The target is a DUF2147 domain-containing protein from Pseudomonadota.

Target sequence: MKNATRATLLALACALLTPAAWAQSAAGTWKTIDDETKQAKALVQISEGADGQLSGRIVKLFNKPDAVCEKCDGANKGKPINGLTIVWGLKKDGEVWNGGEILDPKSGKVYSAKMKLVDGGSKLEVRGFLGVSLLGRTQVWERQ

Starting nanobody, numbered sequentially along the chain: EVQLVESGGGLVQAGGSLRLSCVASGIISRLNDVAWYRQPPGNERDWVATIDGNLQVYADSVKGRFTVSRDNAKNTLYLQMNSLEPEDTATYYCWDNDRRIWGQGTLVTVSS

This is the structural model for those sequences.
Amino acid sequence: MKNATRATLLALACALLTPAAWAQSAAGTWKTIDDETKQAKALVQISEGADGQLSGRIVKLFNKPDAVCEKCDGANKGKPINGLTIVWGLKKDGEVWNGGEILDPKSGKVYSAKMKLVDGGSKLEVRGFLGVSLLGRTQVWERQ
Amino acid sequence: EVQLVESGGGLVQAGGSLRLSCVASGIISRLNDVAWYRQPPGNERDWVATIDGNLQVYADSVKGRFTVSRDNAKNTLYLQMNSLEPEDTATYYCWDNDRRIWGQGTLVTVSS
Repeated sequence: MKNATRATLLALACALLTPAAWAQSAAGTWKTIDDETKQAKALVQISEGADGQLSGRIVKLFNKPDAVCEKCDGANKGKPINGLTIVWGLKKDGEVWNGGEILDPKSGKVYSAKMKLVDGGSKLEVRGFLGVSLLGRTQVWERQ
Repeated sequence: EVQLVESGGGLVQAGGSLRLSCVASGIISRLNDVAWYRQPPGNERDWVATIDGNLQVYADSVKGRFTVSRDNAKNTLYLQMNSLEPEDTATYYCWDNDRRIWGQGTLVTVSS
């Protein structure tokens, strides 16, 4: 009985992510790549809340998996980076998500964030910037 | 309390092979999200390979030479290392990501 109930709940969660969704979603697990080494850096799980806003949590940190956010402020200070919420508040605006923020755990700095699905939805373009978007940095994450 | 114990390290000539084991002891339900790391002498600990469910991911420096696997019946994580190079010399550690624990390490020395 408990296993059947859990399977039902998992099936319901999968149904919320079914191919029948009318727009491609940024929800899912994304691999980040170090631009210099070209190696996998982290896995980030992006979730969509009931209000349609996206958030993202590091679910695996490949290098230094026990690292903590030493330079973070507030509640995040000293928290393990593995498990840390680093993206939040993104709202759909046409074909992009914007209005949110991204935390860089290495520096502890928080940037304004935008995201866009590219390459047929297999990649996620993630841009972090301070103030105006012209000063931003762009990363491309790979859907898992 | 769960403990991870690595074994299988030793001295091997370049081009040789070794198989490392990481045995989990204590009360555990299974190994699931586990990985190998290595610390070359005088350097920081570097990621080598991860196995998580059916996903297997390798650092570029070991792709095609190393294979990670898991035997749930024995609560053991393996690393098969082939075509070893002197640059593979390091202390090798296993990591359980769910439990956030390290093993004690096993030394691998690859001579030229």

All structures and binding effects described here are computed predictions, not measurements.

## Round 1: V34L+D52Y

The starting nanobody has no reliably modelled position on the target, so V34 in CDR1 and D52 in CDR2 have no known partners. What does V34L+D52Y do, lengthening one aliphatic side chain and trading an acid for an aromatic ring?

Result: The pair is predicted to boost binding and becomes the template, the best design so far, on which further replacements are made. Y52 rests against L43 and V59 on the target's strands, while L34 makes no lasting contact. A ring plausibly suits this hydrophobic patch better than a charge, though neither replacement is tested alone.

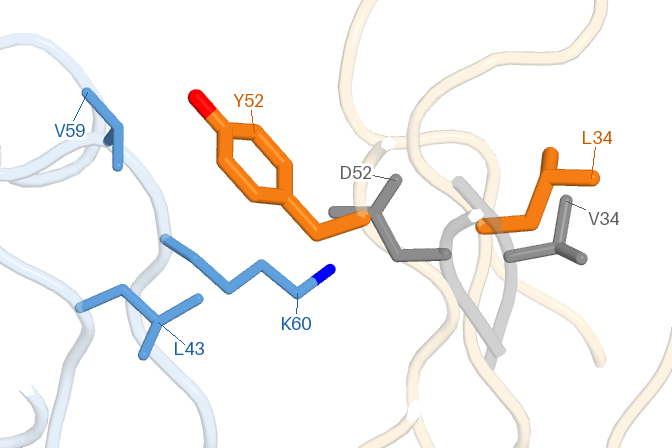
D52Y+V34L is shown with old side chains in gray, new ones in orange, and target L43, V59 and K60 in blue. Throughout, dashed lines are the polar contacts of just the one model drawn; the text follows the consensus of the predictions, so the two can differ.

## Round 2: L55S

In CDR2, L55 lies against target Q144. How does L55S, a small hydroxyl group beside a polar partner, fare?

Result: Predicted affinity falls, and the template stays. The variant has no dependable placement, which suggests that leucine's bulk helps seat this early design.

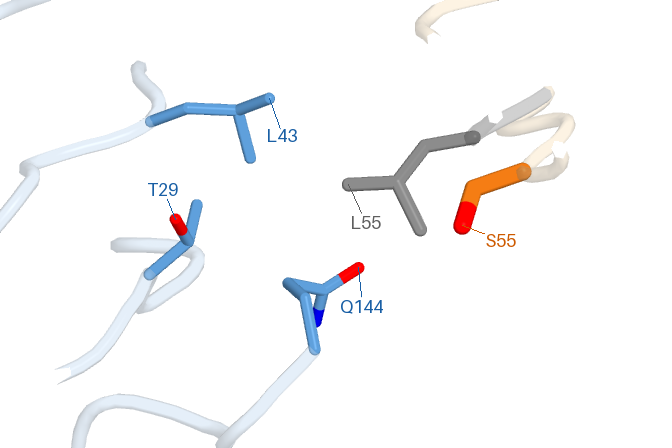
L55S is shown with target T29, L43 and Q144.

## Round 3: V57Y

V57, also in CDR2, touches target F62. What happens when V57Y puts a much larger side chain there?

Result: Predicted affinity rises sharply, and this is the new template. Y57 keeps the contact with target F62, reaches target K31, L43 and Q144, and hydrogen-bonds to Q144. The ring probably fills space that valine cannot span while offering a polar tip.

Elsewhere, the backbone of binder D60 gains a hydrogen bond to target Q39, and binder L55 loses touch with target Q144. Binder R100 leaves target D66 and bonds to the backbone of target N82 instead.

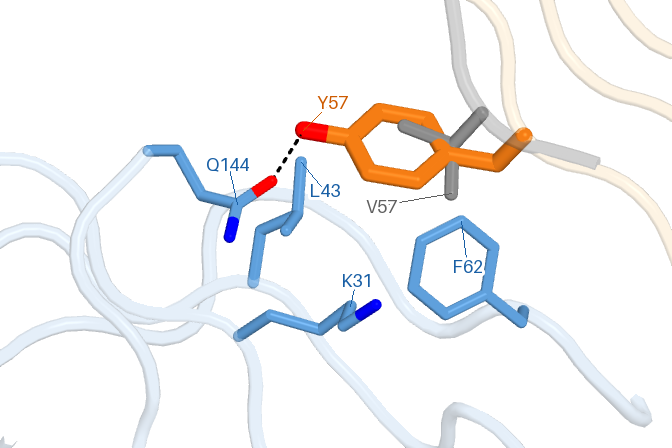
V57Y is shown with target K31, L43, F62 and Q144.

## Round 4: Y52M

Binder Y52 covers target L43 and V59. How does this patch respond to Y52M, which offers a flexible hydrophobic chain?

Result: The replacement is expected to reduce affinity and is dropped. M52 touches target L43 but not V59, so the broad ring seems to cover the patch more fully.

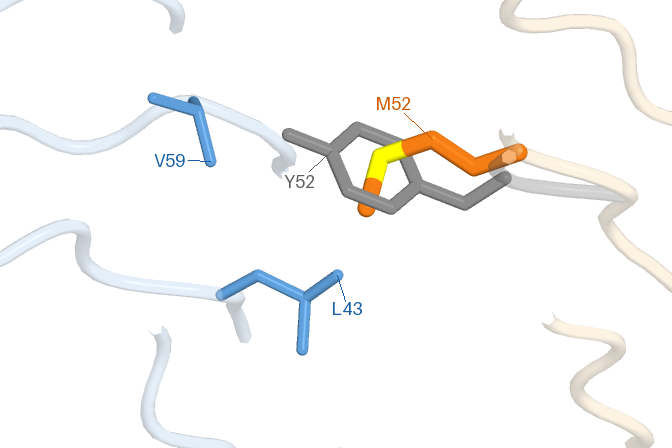
Y52M is shown with target L43 and V59.

## Round 5: D33G+W95M

D33 in CDR1 forms a salt bridge with target K60, and W95 in CDR3 lies against target loop residues P65 and D66. What follows from D33G+W95M?

Result: The pair is computed to be strongly unfavorable and is set aside. The nanobody sits differently, with G33 grazing target D66 and M95 against target P80. Losing the salt bridge, the large ring or both could explain the move.

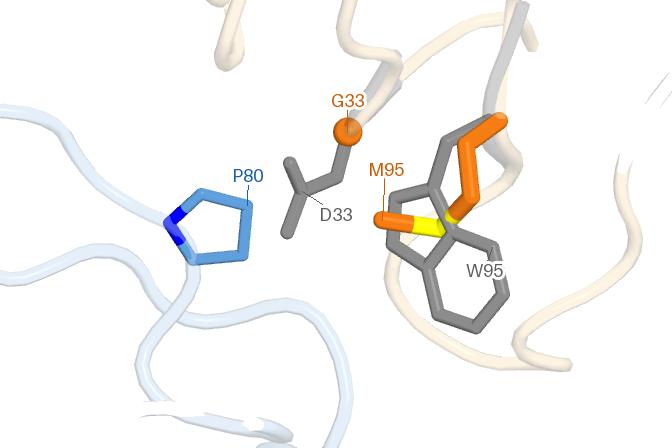
W95M+D33G is shown with target P80, the old binder laid onto the new pose.

## Round 6: D33K+Y52W

The template still pairs D33 with target K60, and Y52 with target L43 and V59. What if D33K+Y52W reverses the charge and enlarges the ring?

Result: Predicted affinity falls steeply, and the template stands. No reliable arrangement emerges. K33 may repel target K60, and tryptophan may be too large for the patch, but the two effects cannot be separated.

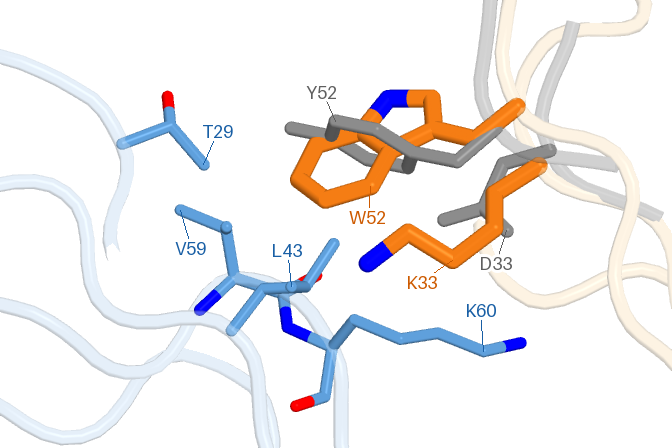
Y52W+D33K is laid onto the earlier pose beside target T29, L43, V59 and K60.

## Round 7: N97Y

In CDR3, N97 hydrogen-bonds to target N82 and to the backbone of target V59. What comes of exchanging its amide for a phenol ring in N97Y?

Result: The replacement is expected to enhance affinity and joins the template. Y97 lies against target K60, L61, P65 and N82 and hydrogen-bonds to the L61 backbone. It probably helps by covering more surface while still bonding to the target's main chain.

Binder Y52 now touches target K60, and binder R100 returns from target N82 to D66. Binder W47 and T50 lose their packing against target N63 and K60, respectively.

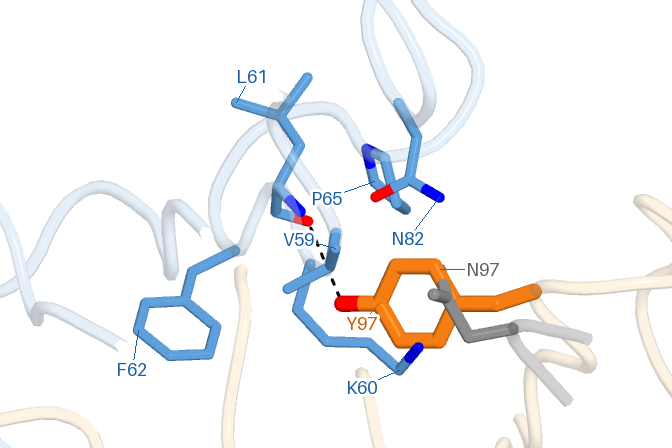
N97Y is shown with target V59, K60, L61, F62, P65 and N82.

## Round 8: R30S

R30 in CDR1 has no consistent partner on the target. What is the effect of removing its long, charged side chain with R30S?

Result: Predicted affinity is about the same, and the template keeps R30. S30 finds no steady partner either, so this position probably lies outside the interface.

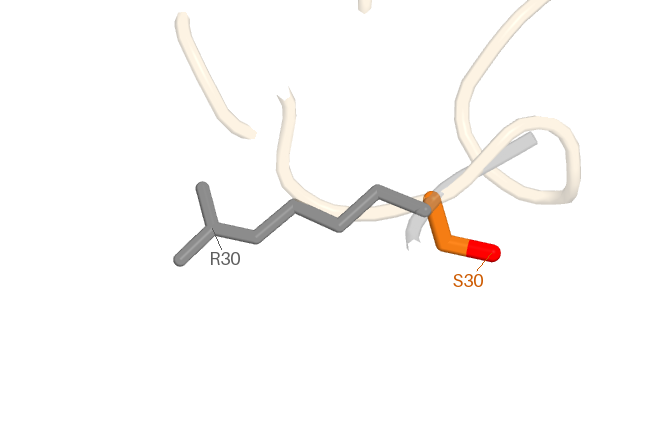
R30S is shown with no target residue near enough to draw.

## Round 9: Y52G+R100K

Binder Y52 touches target L43 and K60. R100 in CDR3 lies against target D66 and P80 and hydrogen-bonds to the D66 backbone. How does Y52G+R100K fare?

Result: The pair is predicted to diminish binding greatly and is discarded. The nanobody cannot be placed with confidence. Glycine presumably leaves the strand patch bare, while lysine keeps arginine's charge without its flat, hydrogen-bonding head. Either loss may contribute.

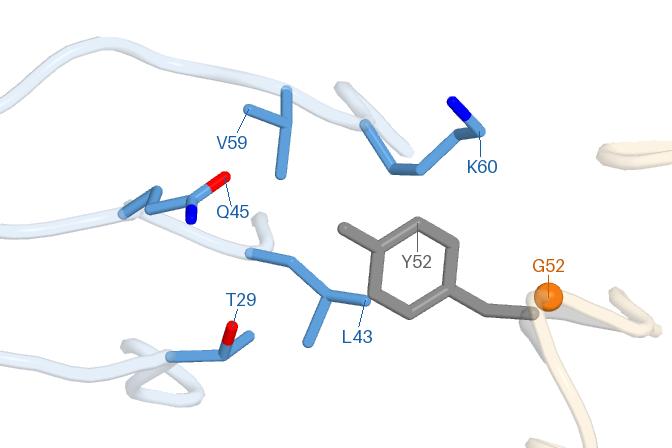
Y52G is laid onto the earlier pose beside target T29, L43, Q45, V59 and K60.

## Round 10: D33E

Binder D33 pairs with the positive charge of target K60. What does an extra methylene, through D33E, do to binding?

Result: The replacement is computed to be roughly neutral, so D33 stays. E33 forms the same salt bridge, and binder T50 gains contact with target K60. The flexible lysine can apparently accommodate an acid of either length.

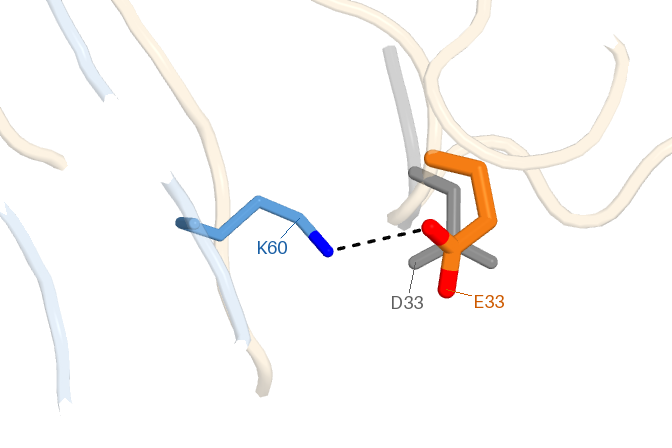
D33E is shown with target K60.

## Round 11: N32L+A59V

N32 in CDR1 only brushes target K60, and A59 in CDR2 only brushes target Q39. What happens when N32L+A59V makes both more hydrophobic?

Result: Predicted affinity rises, and both replacements enter the template. Binder L32 has no steady contact, and binder V59 still just grazes target Q39, so their own contacts do not explain the gain.

The effect may be indirect: binder T50 regains target K60, binder Y52 reaches target T29, and binder D60 adds a hydrogen bond to target Q39. Neither replacement can be credited alone.

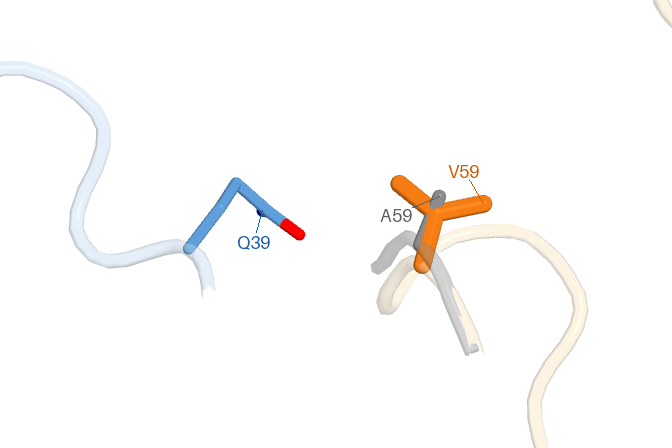
A59V is shown with target Q39.

## Round 12: L31F+Y97D

L31 in CDR1 has no regular partner, whereas binder Y97 touches target K60, L61, P65 and N82 and bonds to the L61 backbone. What does L31F+Y97D bring?

Result: The pair is expected to reduce affinity severely and is not kept. No trustworthy placement is found. A short acid in place of the ring at 97 is the likelier cause, though an effect of F31 on its own loop cannot be excluded.

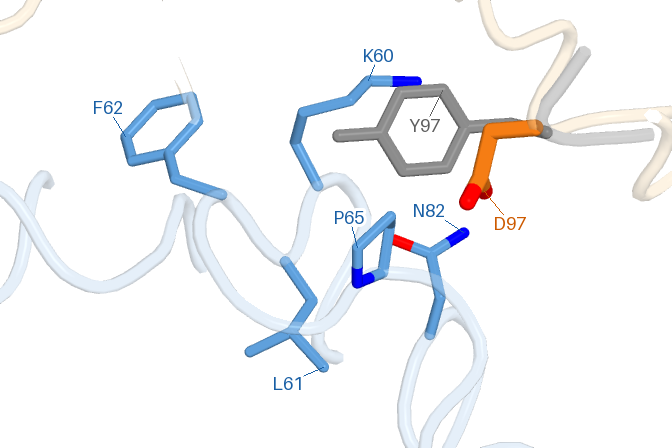
Y97D is laid onto the earlier pose beside target K60, L61, F62, P65 and N82.

## Round 13: Y52V+Y97L

Binder Y52 now covers target T29, L43, V59 and K60, while binder Y97 covers target K60, L61, P65 and N82. How do aliphatic side chains compare in Y52V+Y97L?

Result: The combination is computed to be highly unfavorable, leaving the template unchanged. The variant has no well-defined position on the target. Hydrophobic character alone seems insufficient at one or both sites.

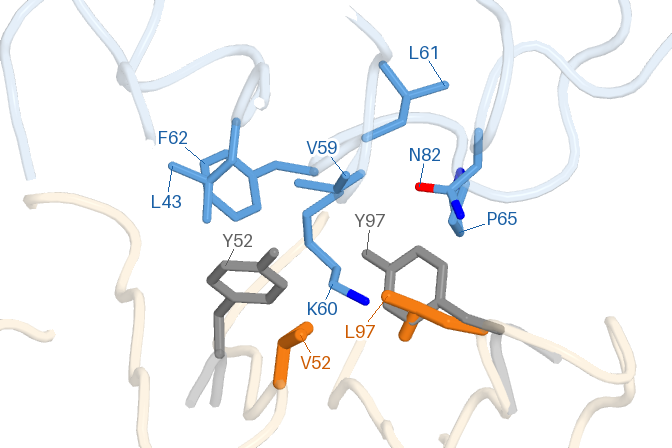
Y52V+Y97L is laid onto the earlier pose beside target L43, V59, K60, L61, F62, P65 and N82.

## Round 14: Y52Q+L55K

In the template's CDR2, Y52 covers the same strand patch and L55 again meets target Q144. What happens when Y52Q+L55K brings in an amide and a positive charge?

Result: Predicted affinity falls a long way, and neither replacement is retained. The complex cannot be modelled reliably. Lost nonpolar packing would fit the earlier single replacements at both positions, but each one's share is unknown.

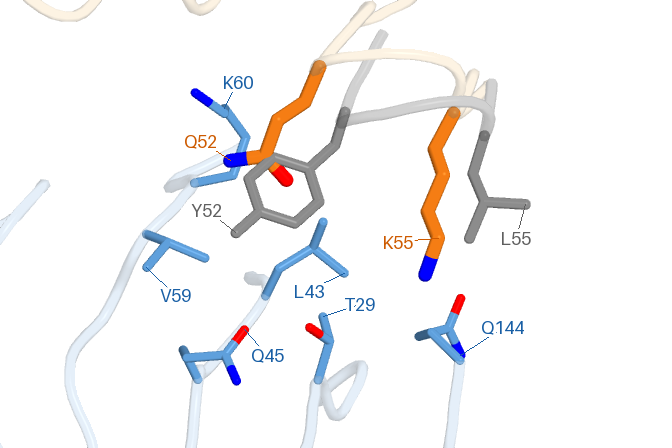
Y52Q+L55K is laid onto the earlier pose beside target T29, L43, Q45, V59, K60 and Q144.

## Round 15: Y97N

Binder Y97 spans target K60, L61, P65 and N82. With N32L+A59V now in place, what does Y97N, a return to the starting residue, do?

Result: The reversal is predicted to diminish binding, so Y97 remains. N97 touches target K60 and recovers its hydrogen bonds to target N82 and the target V59 backbone, but misses L61 and P65. Binder Y52 and R100 lose packing against target T29 and D66, respectively, and binder D60 loses its backbone bond to target Q39. As in round 7, the ring's wider reach appears to matter.

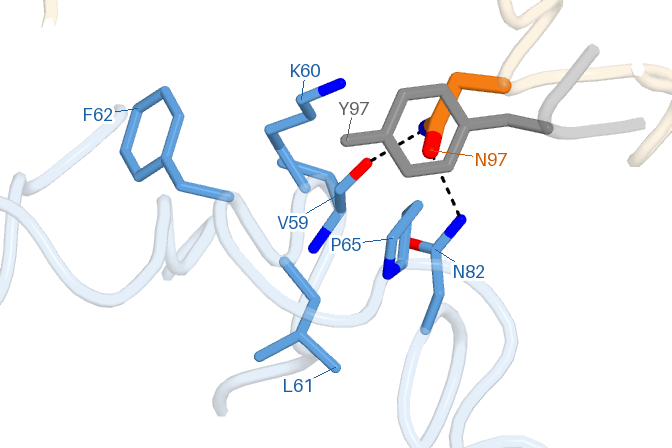
Y97N is shown with target V59, K60, L61, F62, P65 and N82.

## Round 16: Y97L

Besides its packing, binder Y97 hydrogen-bonds to the backbone of target L61. How does the nonpolar replacement Y97L fare on its own?

Result: It is expected to reduce affinity greatly and is dropped. L97 touches only target N82. Binder Y37 and Y52 lose contact with target F62 and T29, respectively, and binder D60 loses its backbone bond to target Q39. Leucine offers neither tyrosine's reach nor asparagine's hydrogen bonds, which may explain why it fares worse than both.

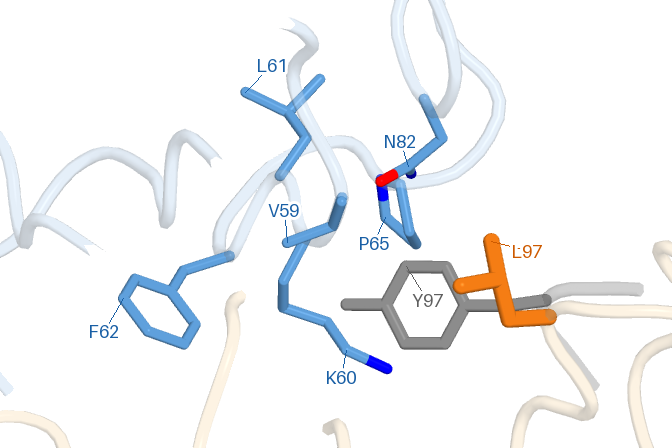
Y97L is shown with target V59, K60, L61, F62, P65 and N82.

## Round 17: Y52I

Binder Y52 lies across target T29, L43, V59 and K60. What does a branched hydrophobic side chain do there in Y52I?

Result: Predicted affinity falls, and the template keeps Y52. I52 touches only target K60. Binder D33 and W102 gain packing against target K60 and D66, respectively, while binder T50 and R100 lose theirs against the same two. Like methionine, isoleucine seems unable to span the patch.

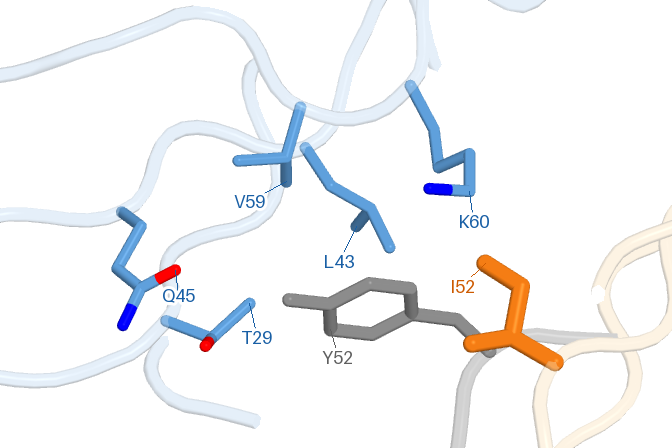
Y52I is shown with target T29, L43, Q45, V59 and K60.

## The overall best design

The best design is the template from round 11, carrying N32L+V34L+D52Y+V57Y+A59V+N97Y. Its predicted binding is far better than that of the starting nanobody, and its interface is modelled with confidence.

Final sequence: EVQLVESGGGLVQAGGSLRLSCVASGIISRLLDLAWYRQPPGNERDWVATIYGNLQYYVDSVKGRFTVSRDNAKNTLYLQMNSLEPEDTATYYCWDYDRRIWGQGTLVTVSS

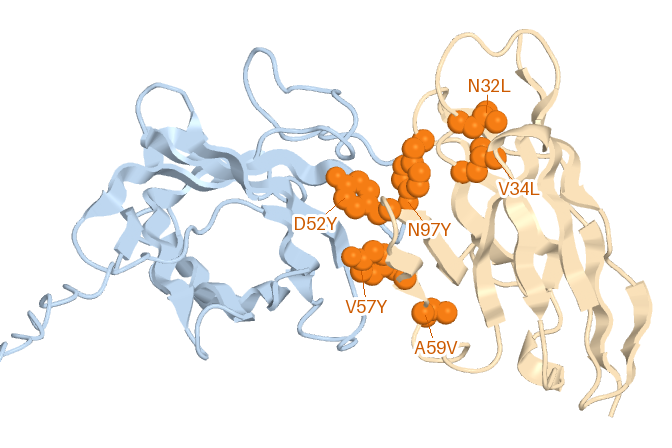
The whole final complex is shown with the target in pale blue, the binder in pale orange, and side chains that differ from the start as orange spheres.

## What this target wants from a binder

The predictions favor tyrosine at binder positions 52, 57 and 97. Y52 spreads over the strand patch around target L43 and V59. Y57 reaches target K31, L43 and F62 and hydrogen-bonds to target Q144. Y97 joins broad packing with a hydrogen bond to the target L61 backbone. They also favor leucine over serine at binder position 55, and accept either acid at 33, opposite target K60.

Around these, binder W95 and framework residues Y37, W47 and W102 set their rings against the target loop from F62 to D66. Binder T50, D60 and R100 add contacts with target K60, Q39 and D66, respectively. None of these is replaced alone, so their individual worth is uncertain.

The predictions argue against trading the rings at 52 and 97 for aliphatic or smaller side chains, especially one at 97 that also gives up hydrogen bonding. Removing or reversing the charge at 33 also looks best avoided, although that evidence comes only from paired replacements.